# Redesigning a nanobody against a DUF2384 domain protein, one residue at a time

The target is a DUF2384 domain-containing protein from Microbacteriaceae, and the binder is a nanobody. Residues are numbered straight along each chain.

Target sequence: MDVVEYGSWRRAGDEARELTIAQIATRRREVLGVRLVAYIGGEGTTSVVGAWVEGRAVPSADSDARLRTAFHALGILLERWDAVTIQSWFKGMNPLLGDVSPSRFLRERAPEAASDVLVAARFAMIS

Starting nanobody: DVQLVESGGGLVQPGGSLRLSCAASESLFRIRTMAWYRQGPGEQRELVAVINSDGGTVYADSVKGRFTISRDNAKNMVYLLMSNLRPEDTAVYYCNRGRTGPWGQGTQVTVSS

A model of the two together, with the target as the first chain:
């Protein structure tokens, strides 16, 4: 069987649920950039992302949930977009989210509300 | 300035169905994204379904396969057909052009045995 495929991106929801945050951060940091990952996680510095990647620290439950939602959205957006476009989408105002950015929405809302970002990401893929 | 009026809510048993309607006043309706949001007791308002001007739709995972958003551009109407309703679908339902601007009064859906 030829397994050279886009499989790691097609299963974004499964990966966001199943992988450790260190595994997710390792695979996604290059696409989102370390500053955006730290921001979404609710952190003031980017050094914490390195600690997560290396397994020297574990994010809080809330940070973990926010980051997993972000990586799920990232996997959806990678269907059509490159890293620069995806980063712009995370930083730009989104009308479905109340004219705040997806990154700000994730950082500022309870993790249970983060599913709105997934709806917005899917909508971006059909707009 | 009231632009959106929701209706069609009510009390239903689990497994039941309802069709919500949203009357939108505006010449811009057909070129705008329309969405349904809901807010349950003590919860934040959450996005349920979105429809673009061309009829493309996306749904929250919690309602996918049970709810259908649709629009009638000639009548400036958006609908939400809700099937197989569950108690957790109990909420005030709102339509809007996104999460911006003034909200209508919404329409209450209560799913209880």
């Amino acid at each position: 069987m030829d397994v050279v495929e886009y499989g790691s991106w097609r299963r974004a929801g499964d990966e966001a649920r199943e992988l450790t945050i260190a595994q997710i951060a390792t695979r996604r940091r290059e696409v989102l950039g370390v500053r955006l990952v730290a921001y979404i996680g609710g952190e003031g510095t980017t050094s914490v992302v390195g600690a997560w990647v290396e397994g020297r620290a574990v994010p809080s439950a809330d940070s973990d949930a926010r980051l997993r939602t972000a990586f799920h959205a990232l996997g959806i957006l990678l269907e059509r977009w490159d890293a620069v476009t995806i980063q712009s989408w995370f930083k730009g105002m989104n009308p479905l989210l109340g004219d705040v950015s997806p990154s700000r929405f994730l950082r500022e809302r309870a993790p249970e509300a983060a599913s709105d970002v997934l709806v917005a990401a899917r909508f971006a893929m059909i707009s | 300035d009231v632009q959106l009026v929701e209706s069609g809510g009510g009390l239903v048993q689990p497994g039941g169905s309802l069709r919500l309607s949203c009357a939108a006043s505006e010449s811009l309706f057909r070129i705008r994204t329309m969405a349904w949001y809901r807010q349950g007791p003590g919860e934040q308002r959450e996005l349920v379904a979105v429809i673009n001007s061309d009829g493309g739709t996306v749904y929250a995972d919690s309602v996918k396969g049970r709810f259908t958003i649709s629009r009638d551009n000639a009548k400036n109407m958006v609908y939400l057909l809700m099937s197989n309703l569950r108690p957790e679908d109990t909420a005030v339902y709102y339509c809007n052009r996104g999460r911006t601007g003034p909200w209508g009064q919404g329409t209450q859906v209560t799913v209880s045995s």

Every structure and every verdict on binding below was computed by structure prediction; none was measured in a laboratory.

## CDR3 and CDR1 at the Pro95–Asp99 loop and Phe123

The first mutant carried p.Arg99Tyr, in the binder's CDR3. Arg99 formed a salt bridge with the target's Asp116, hydrogen-bonded through its side chain to the backbone of Leu96, and shared a backbone-to-backbone hydrogen bond with Pro95. It also lay against Leu97, Gly98 and Phe105, with the like-charged Arg109 nearby. With tyrosine, the modelled interface deteriorated greatly, and the starting design stayed the best. The model settled on no reliable placement, so there are no new contacts to read. Tyrosine has no positive charge to offer Asp116, which is a likely part of the reason.

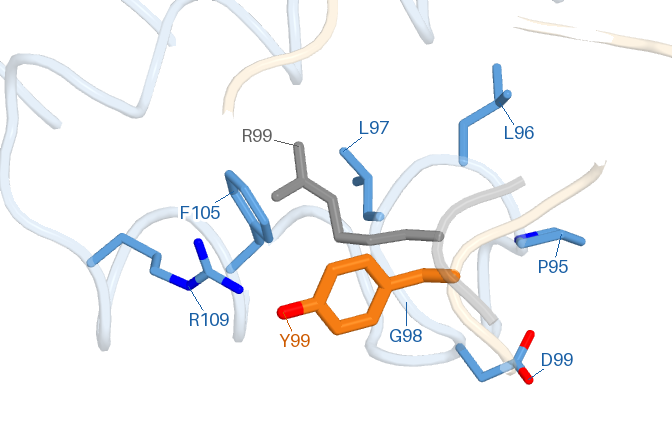
p.Arg99Tyr laid onto the earlier design's pose, with the old side chain gray, the new one orange and target residues including Pro95, Leu96, Phe105 and Arg109 blue. Dashes in these pictures mark polar contacts in a single prediction; the text counts only contacts that most of the models share.

Next came p.Thr33Arg, in CDR1. Thr33 is a small residue that sat against the target's Phe123. The modelled interface again deteriorated greatly, and the edit was dropped. No dependable pose emerged here either. Arginine is far larger than threonine, and there was probably too little room for it beside Phe123.

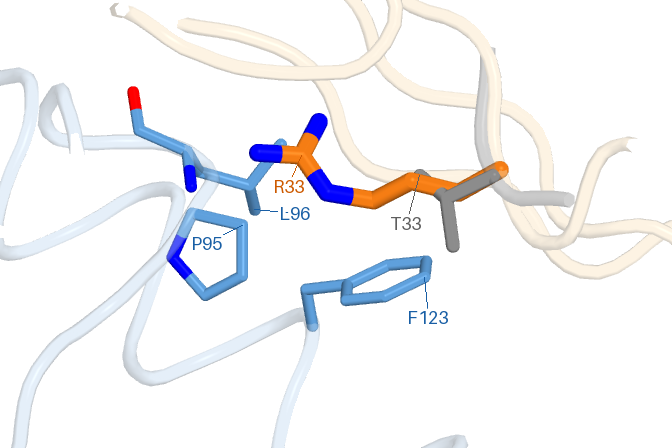
p.Thr33Arg laid onto the earlier design's pose, near target residues Pro95, Leu96 and Phe123.

The third mutant returned to CDR3 with p.Arg99Ile, replacing the same charged, hydrogen-bonding arginine with a branched hydrophobic residue. The result was another large deterioration in the modelled interface, so Arg99 was kept. The binding arrangement could not be predicted with confidence. Like tyrosine, isoleucine cannot form a salt bridge with Asp116.

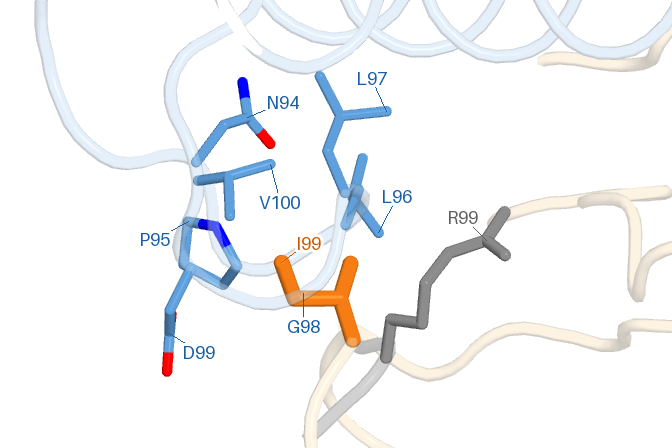
p.Arg99Ile laid onto the earlier design's pose, with target residues Asn94 to Val100 drawn.

Then p.Arg99Pro was tried at that position. The modelled interface deteriorated, though less severely than with tyrosine or isoleucine, and the best design so far did not change. This time there was a pose to inspect. Pro99 touched Leu96, Leu97 and Gly98, but the salt bridge with Asp116, the backbone bond with Pro95 and the contact with Phe105 were gone. The binder's Tyr37 also lost its side-chain hydrogen bond to the backbone of Leu96. Keeping some loop contacts apparently did not make up for the lost charge and hydrogen bonds.

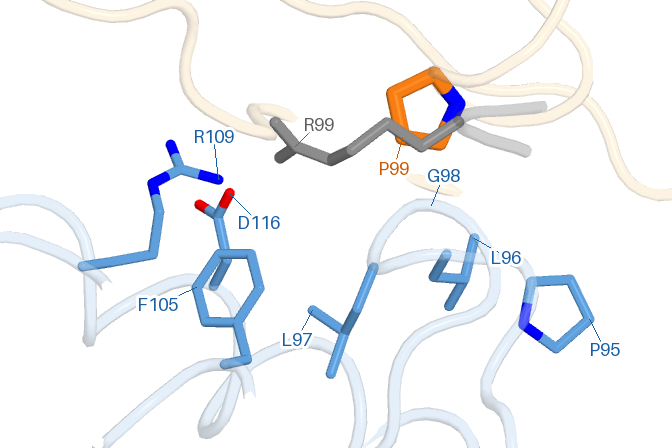
p.Arg99Pro, with target residues including Pro95, Leu96, Phe105 and Asp116.

## CDR2 over Leu96, Phe123 and Ile126

In CDR2, Val50 nestled against the target's Leu96 and Phe123. The edit p.Val50Ile kept the hydrophobic character and added a little bulk. The modelled interface deteriorated greatly, and valine stayed. With no trustworthy pose, the contacts cannot explain the result, although a tight fit around Val50 would be consistent with it.

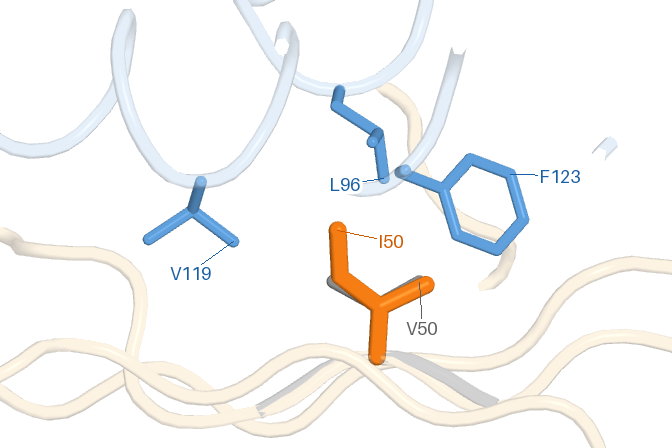
p.Val50Ile laid onto the earlier design's pose, near target residues Leu96, Val119 and Phe123.

The following edit, p.Gly56Arg, was also in CDR2. Gly56, with no side chain, made only slight contact with the target's Ile126. Here the modelled interface improved, and Arg56 was carried forward in the new best design. Its side chain hydrogen-bonded to the backbone of Ile126. The likely reason is simple: a long, polar side chain could reach a partner that glycine could not.

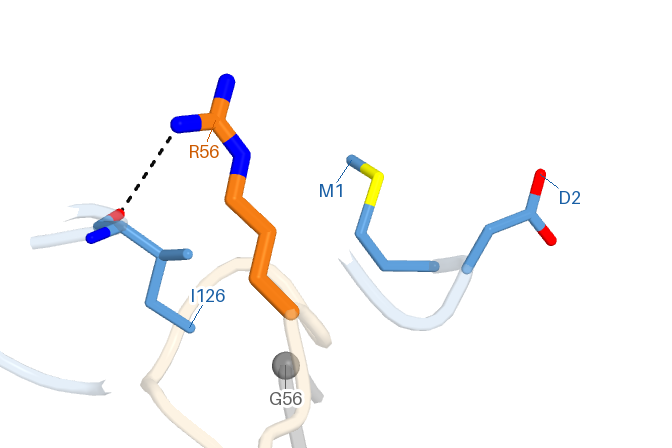
p.Gly56Arg, with target residues Met1, Asp2 and Ile126.

With Arg56 in place, p.Val50Ile was tested again. Val50 still touched Leu96 and Phe123. The modelled interface deteriorated, so the edit was set aside a second time, but now the pose was readable. Ile50 kept both contacts and added Val119, which the binder's Val58 also came to touch. Meanwhile, the binder's Leu47 lost its contact with Leu96. The extra bulk may have gained one neighbor at the expense of another.

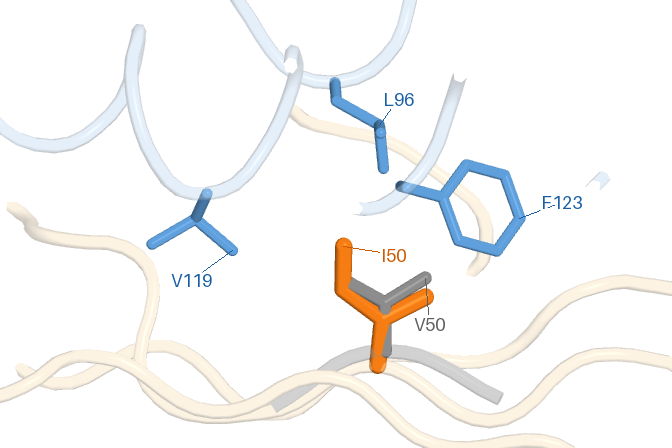
p.Val50Ile in the design carrying Arg56, near target residues Leu96, Val119 and Phe123.

The next mutant, p.Arg56Gln, changed the newly added arginine, whose side chain was bonded to the backbone of Ile126. The modelled interface deteriorated greatly, and Arg56 remained. No confident arrangement was found. Glutamine can also form hydrogen bonds, so polarity alone seems not to be enough; arginine's greater length or its charge may matter.

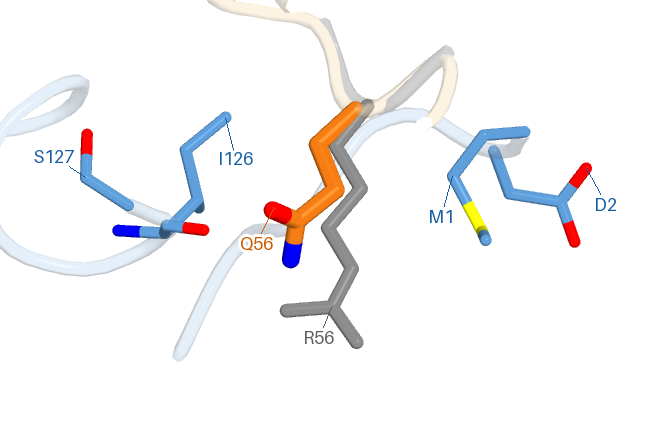
p.Arg56Gln laid onto the earlier design's pose, with target residues Met1, Asp2, Ile126 and Ser127.

## CDR3 and the Ala35 position of CDR1

Back in CDR3, p.Arg99Leu was tried in the Arg56 design. Arg99 still had its salt bridge with Asp116 and its backbone bond with Pro95, and it lay against Leu96, Leu97, Gly98 and Phe105. The modelled interface deteriorated greatly, leaving the best design as it was. Leu99 touched only Pro95. Tyr37 lost its bond to the backbone of Leu96, and Leu47 lost its contact with Asp116. An uncharged side chain again left Asp116 without its salt-bridge partner.

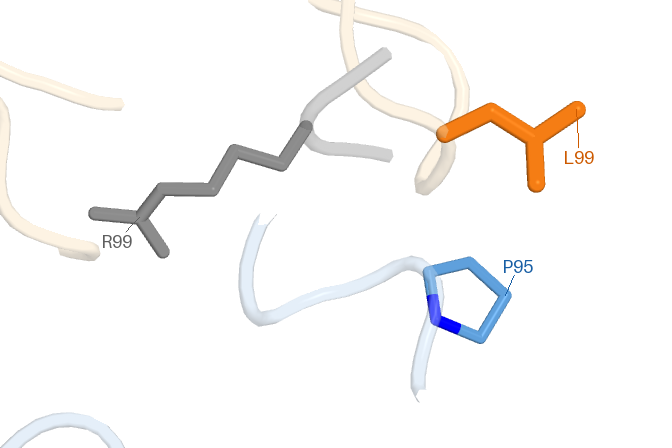
p.Arg99Leu, with the old binder laid onto the new pose and target residue Pro95 drawn.

A longer and more flexible hydrophobic residue followed at the same position: p.Arg99Met, replacing the same set of contacts. This too brought a large deterioration in the modelled interface, and Arg99 was retained. The pose was too uncertain to interpret. Since methionine is long but uncharged, length by itself does not appear to replace arginine.

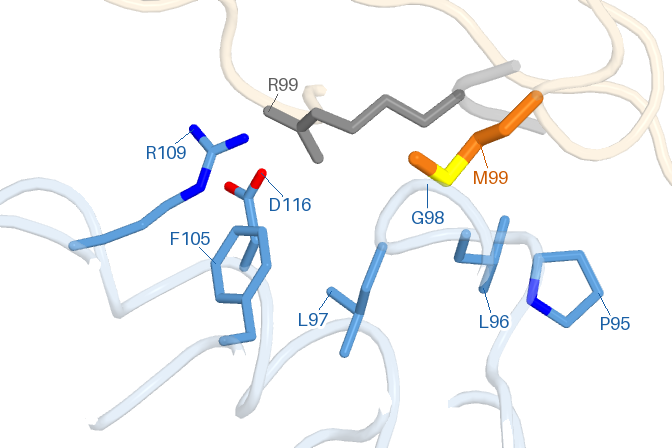
p.Arg99Met laid onto the earlier design's pose, with target residues including Pro95, Leu96, Phe105 and Asp116.

In CDR1, Ala35 only grazed the target's Leu96. The edit p.Ala35Tyr put a large aromatic ring there. The modelled interface deteriorated greatly, and alanine was kept. There was no reliable pose to show new contacts, but tyrosine's much greater size probably did not suit the position.

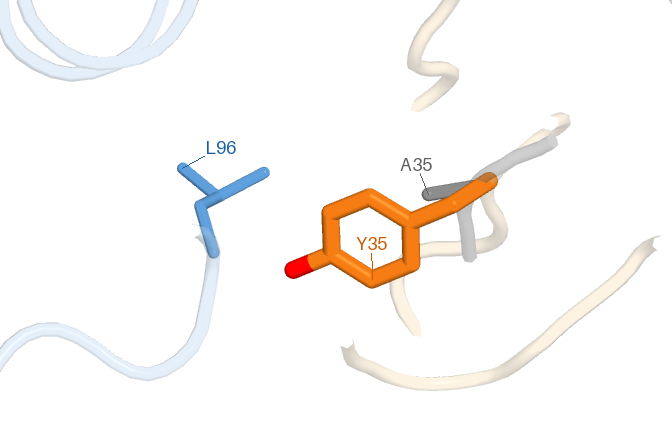
p.Ala35Tyr, near target residue Leu96.

## The CDR2 tip beside Met1 and Asp2

Next to Arg56, Gly55 made slight contact with the target's Met1. The edit p.Gly55Asp introduced a small, negatively charged side chain. The modelled interface improved, and Asp55 joined Arg56 in the best design so far. Asp55 itself only brushed Met1 and Asp2. The larger changes were in its neighbors: Asn52 gained a side-chain hydrogen bond to the backbone of Ile126, and Thr57 gained a backbone-to-backbone bond with Asp2, while Arg56 lost its bond to Ile126. The benefit may therefore have come through the rest of CDR2 rather than from Asp55's own contacts.

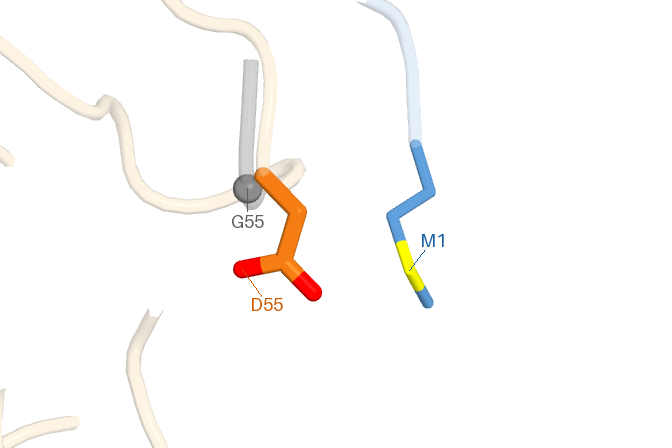
p.Gly55Asp, near target residue Met1.

The same position was then changed with p.Asp55Tyr, replacing aspartate and its light contacts with Met1 and Asp2. The modelled interface deteriorated, and Asp55 stayed. Tyr55 still grazed Met1, but the hydrogen bonds of Asn52 and Thr57 both disappeared. A bulky ring seems not to support the CDR2 arrangement seen with aspartate.

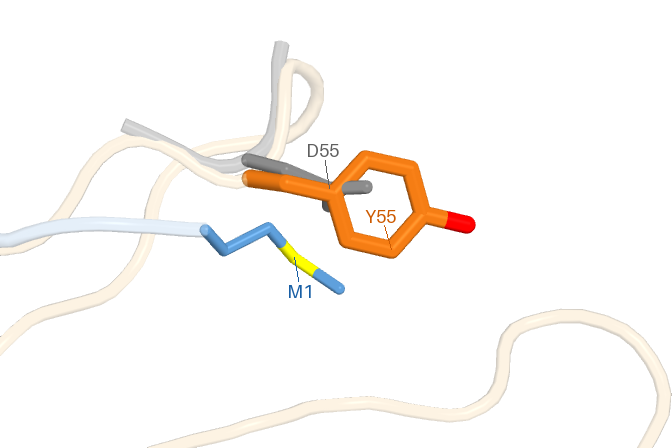
p.Asp55Tyr, near target residue Met1.

## From Thr100 in CDR3 back to CDR2

Thr100, beside Arg99 in CDR3, lay against the target's Gly98 and Asp99. The edit p.Thr100Leu exchanged it for a larger, wholly hydrophobic residue. The modelled interface deteriorated, so threonine was kept. Leu100 lost both contacts and only skimmed Pro95, while Arg99 lost its contact with Phe105. Leucine's bulk and lack of polarity may both have counted against it.

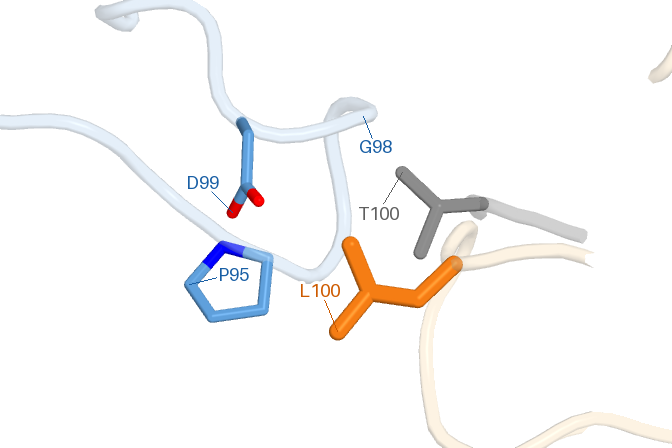
p.Thr100Leu, with target residues Pro95, Gly98 and Asp99.

Val50, still against Leu96 and Phe123, was next changed by p.Val50Ser to something smaller and polar. The modelled interface deteriorated greatly, and the edit was not kept. No firm pose came out of the prediction. Serine offers less hydrophobic surface to Leu96 and Phe123, which fits the loss.

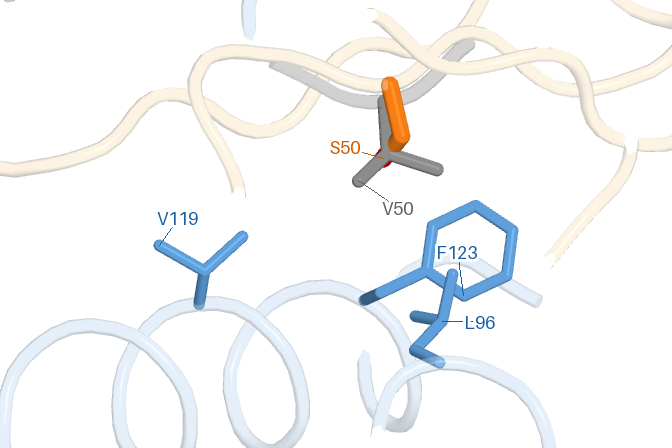
p.Val50Ser laid onto the earlier design's pose, near target residues Leu96, Val119 and Phe123.

With p.Arg56Asn, attention returned to the arginine that now rested against Ile126. The modelled interface deteriorated, and Arg56 was kept. Asn56 still touched Ile126, so the visible losses were elsewhere: Leu47 with Asp116, Thr57's backbone bond with Asp2, and a salt bridge between the binder's Lys64 and the target's Glu5. Asparagine is shorter than arginine and uncharged, and may have held this edge of the interface less well.

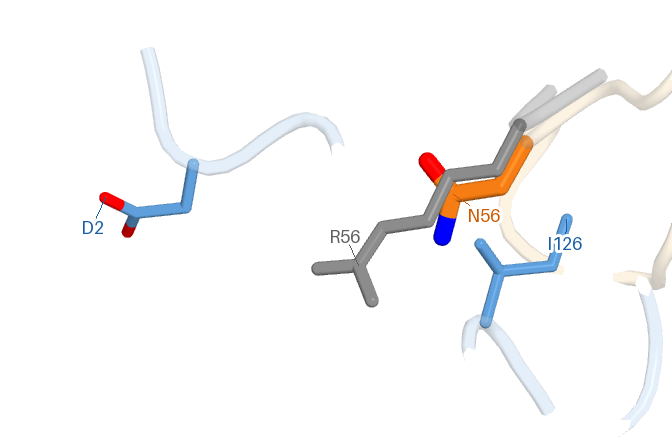
p.Arg56Asn, with target residues Asp2 and Ile126.

Val58, also in CDR2, sat against the target's Arg122, Phe123 and Ile126. The edit p.Val58Lys placed a positive charge there. The modelled interface deteriorated greatly, and valine remained. The model offered no confident pose, but a lysine close to Arg122 would bring like charges together and give up hydrophobic contact.

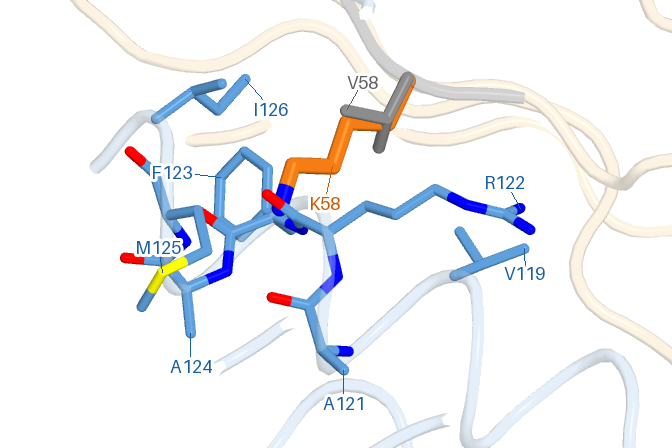
p.Val58Lys laid onto the earlier design's pose, with target residues including Arg122, Phe123 and Ile126.

The best design overall was the starting nanobody with p.Gly56Arg and p.Gly55Asp, and its modelled interface was greatly improved over the start.

Final nanobody: DVQLVESGGGLVQPGGSLRLSCAASESLFRIRTMAWYRQGPGEQRELVAVINSDDRTVYADSVKGRFTISRDNAKNMVYLLMSNLRPEDTAVYYCNRGRTGPWGQGTQVTVSS

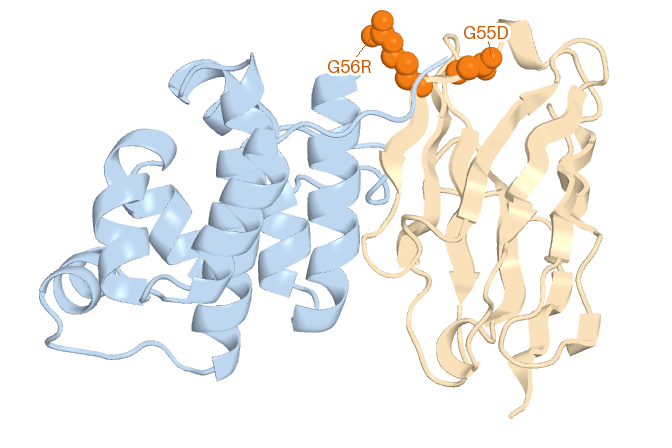
The whole final complex, with the target pale blue, the binder pale orange and the side chains that differ from the start shown as orange spheres.

## What this target wants from a binder

The predictions favor an arginine at binder position 99, where it can pair with the target's Asp116 and lie along the Pro95–Gly98 loop. Tyrosine, isoleucine, proline, leucine and methionine all fared worse. Lysine was not tried, so whether positive charge alone would suffice is open. Beside it, threonine was favored over leucine at position 100.

Against Leu96 and Phe123, the predictions favor a compact hydrophobic residue at position 50: valine did better than both the larger isoleucine and the polar serine. Valine also suited position 58, where lysine's charge near Arg122 is best avoided. At positions 33 and 35, the small native residues were preferred to the one large replacement tried at each.

At the CDR2 tip, arginine at 56 was favored over glycine, glutamine and asparagine, and aspartate at 55 over glycine and tyrosine. The gain from Asp55 appeared with Arg56 already present, so its value without that arginine is unknown.

Other modelled contacts, such as the salt bridge between the binder's Asp61 and the target's Arg122, look useful but were never tested by an edit. Overall, the predictions favor matched charge at the edges, compact hydrophobic residues in the middle, and no added bulk where the fit already seems close.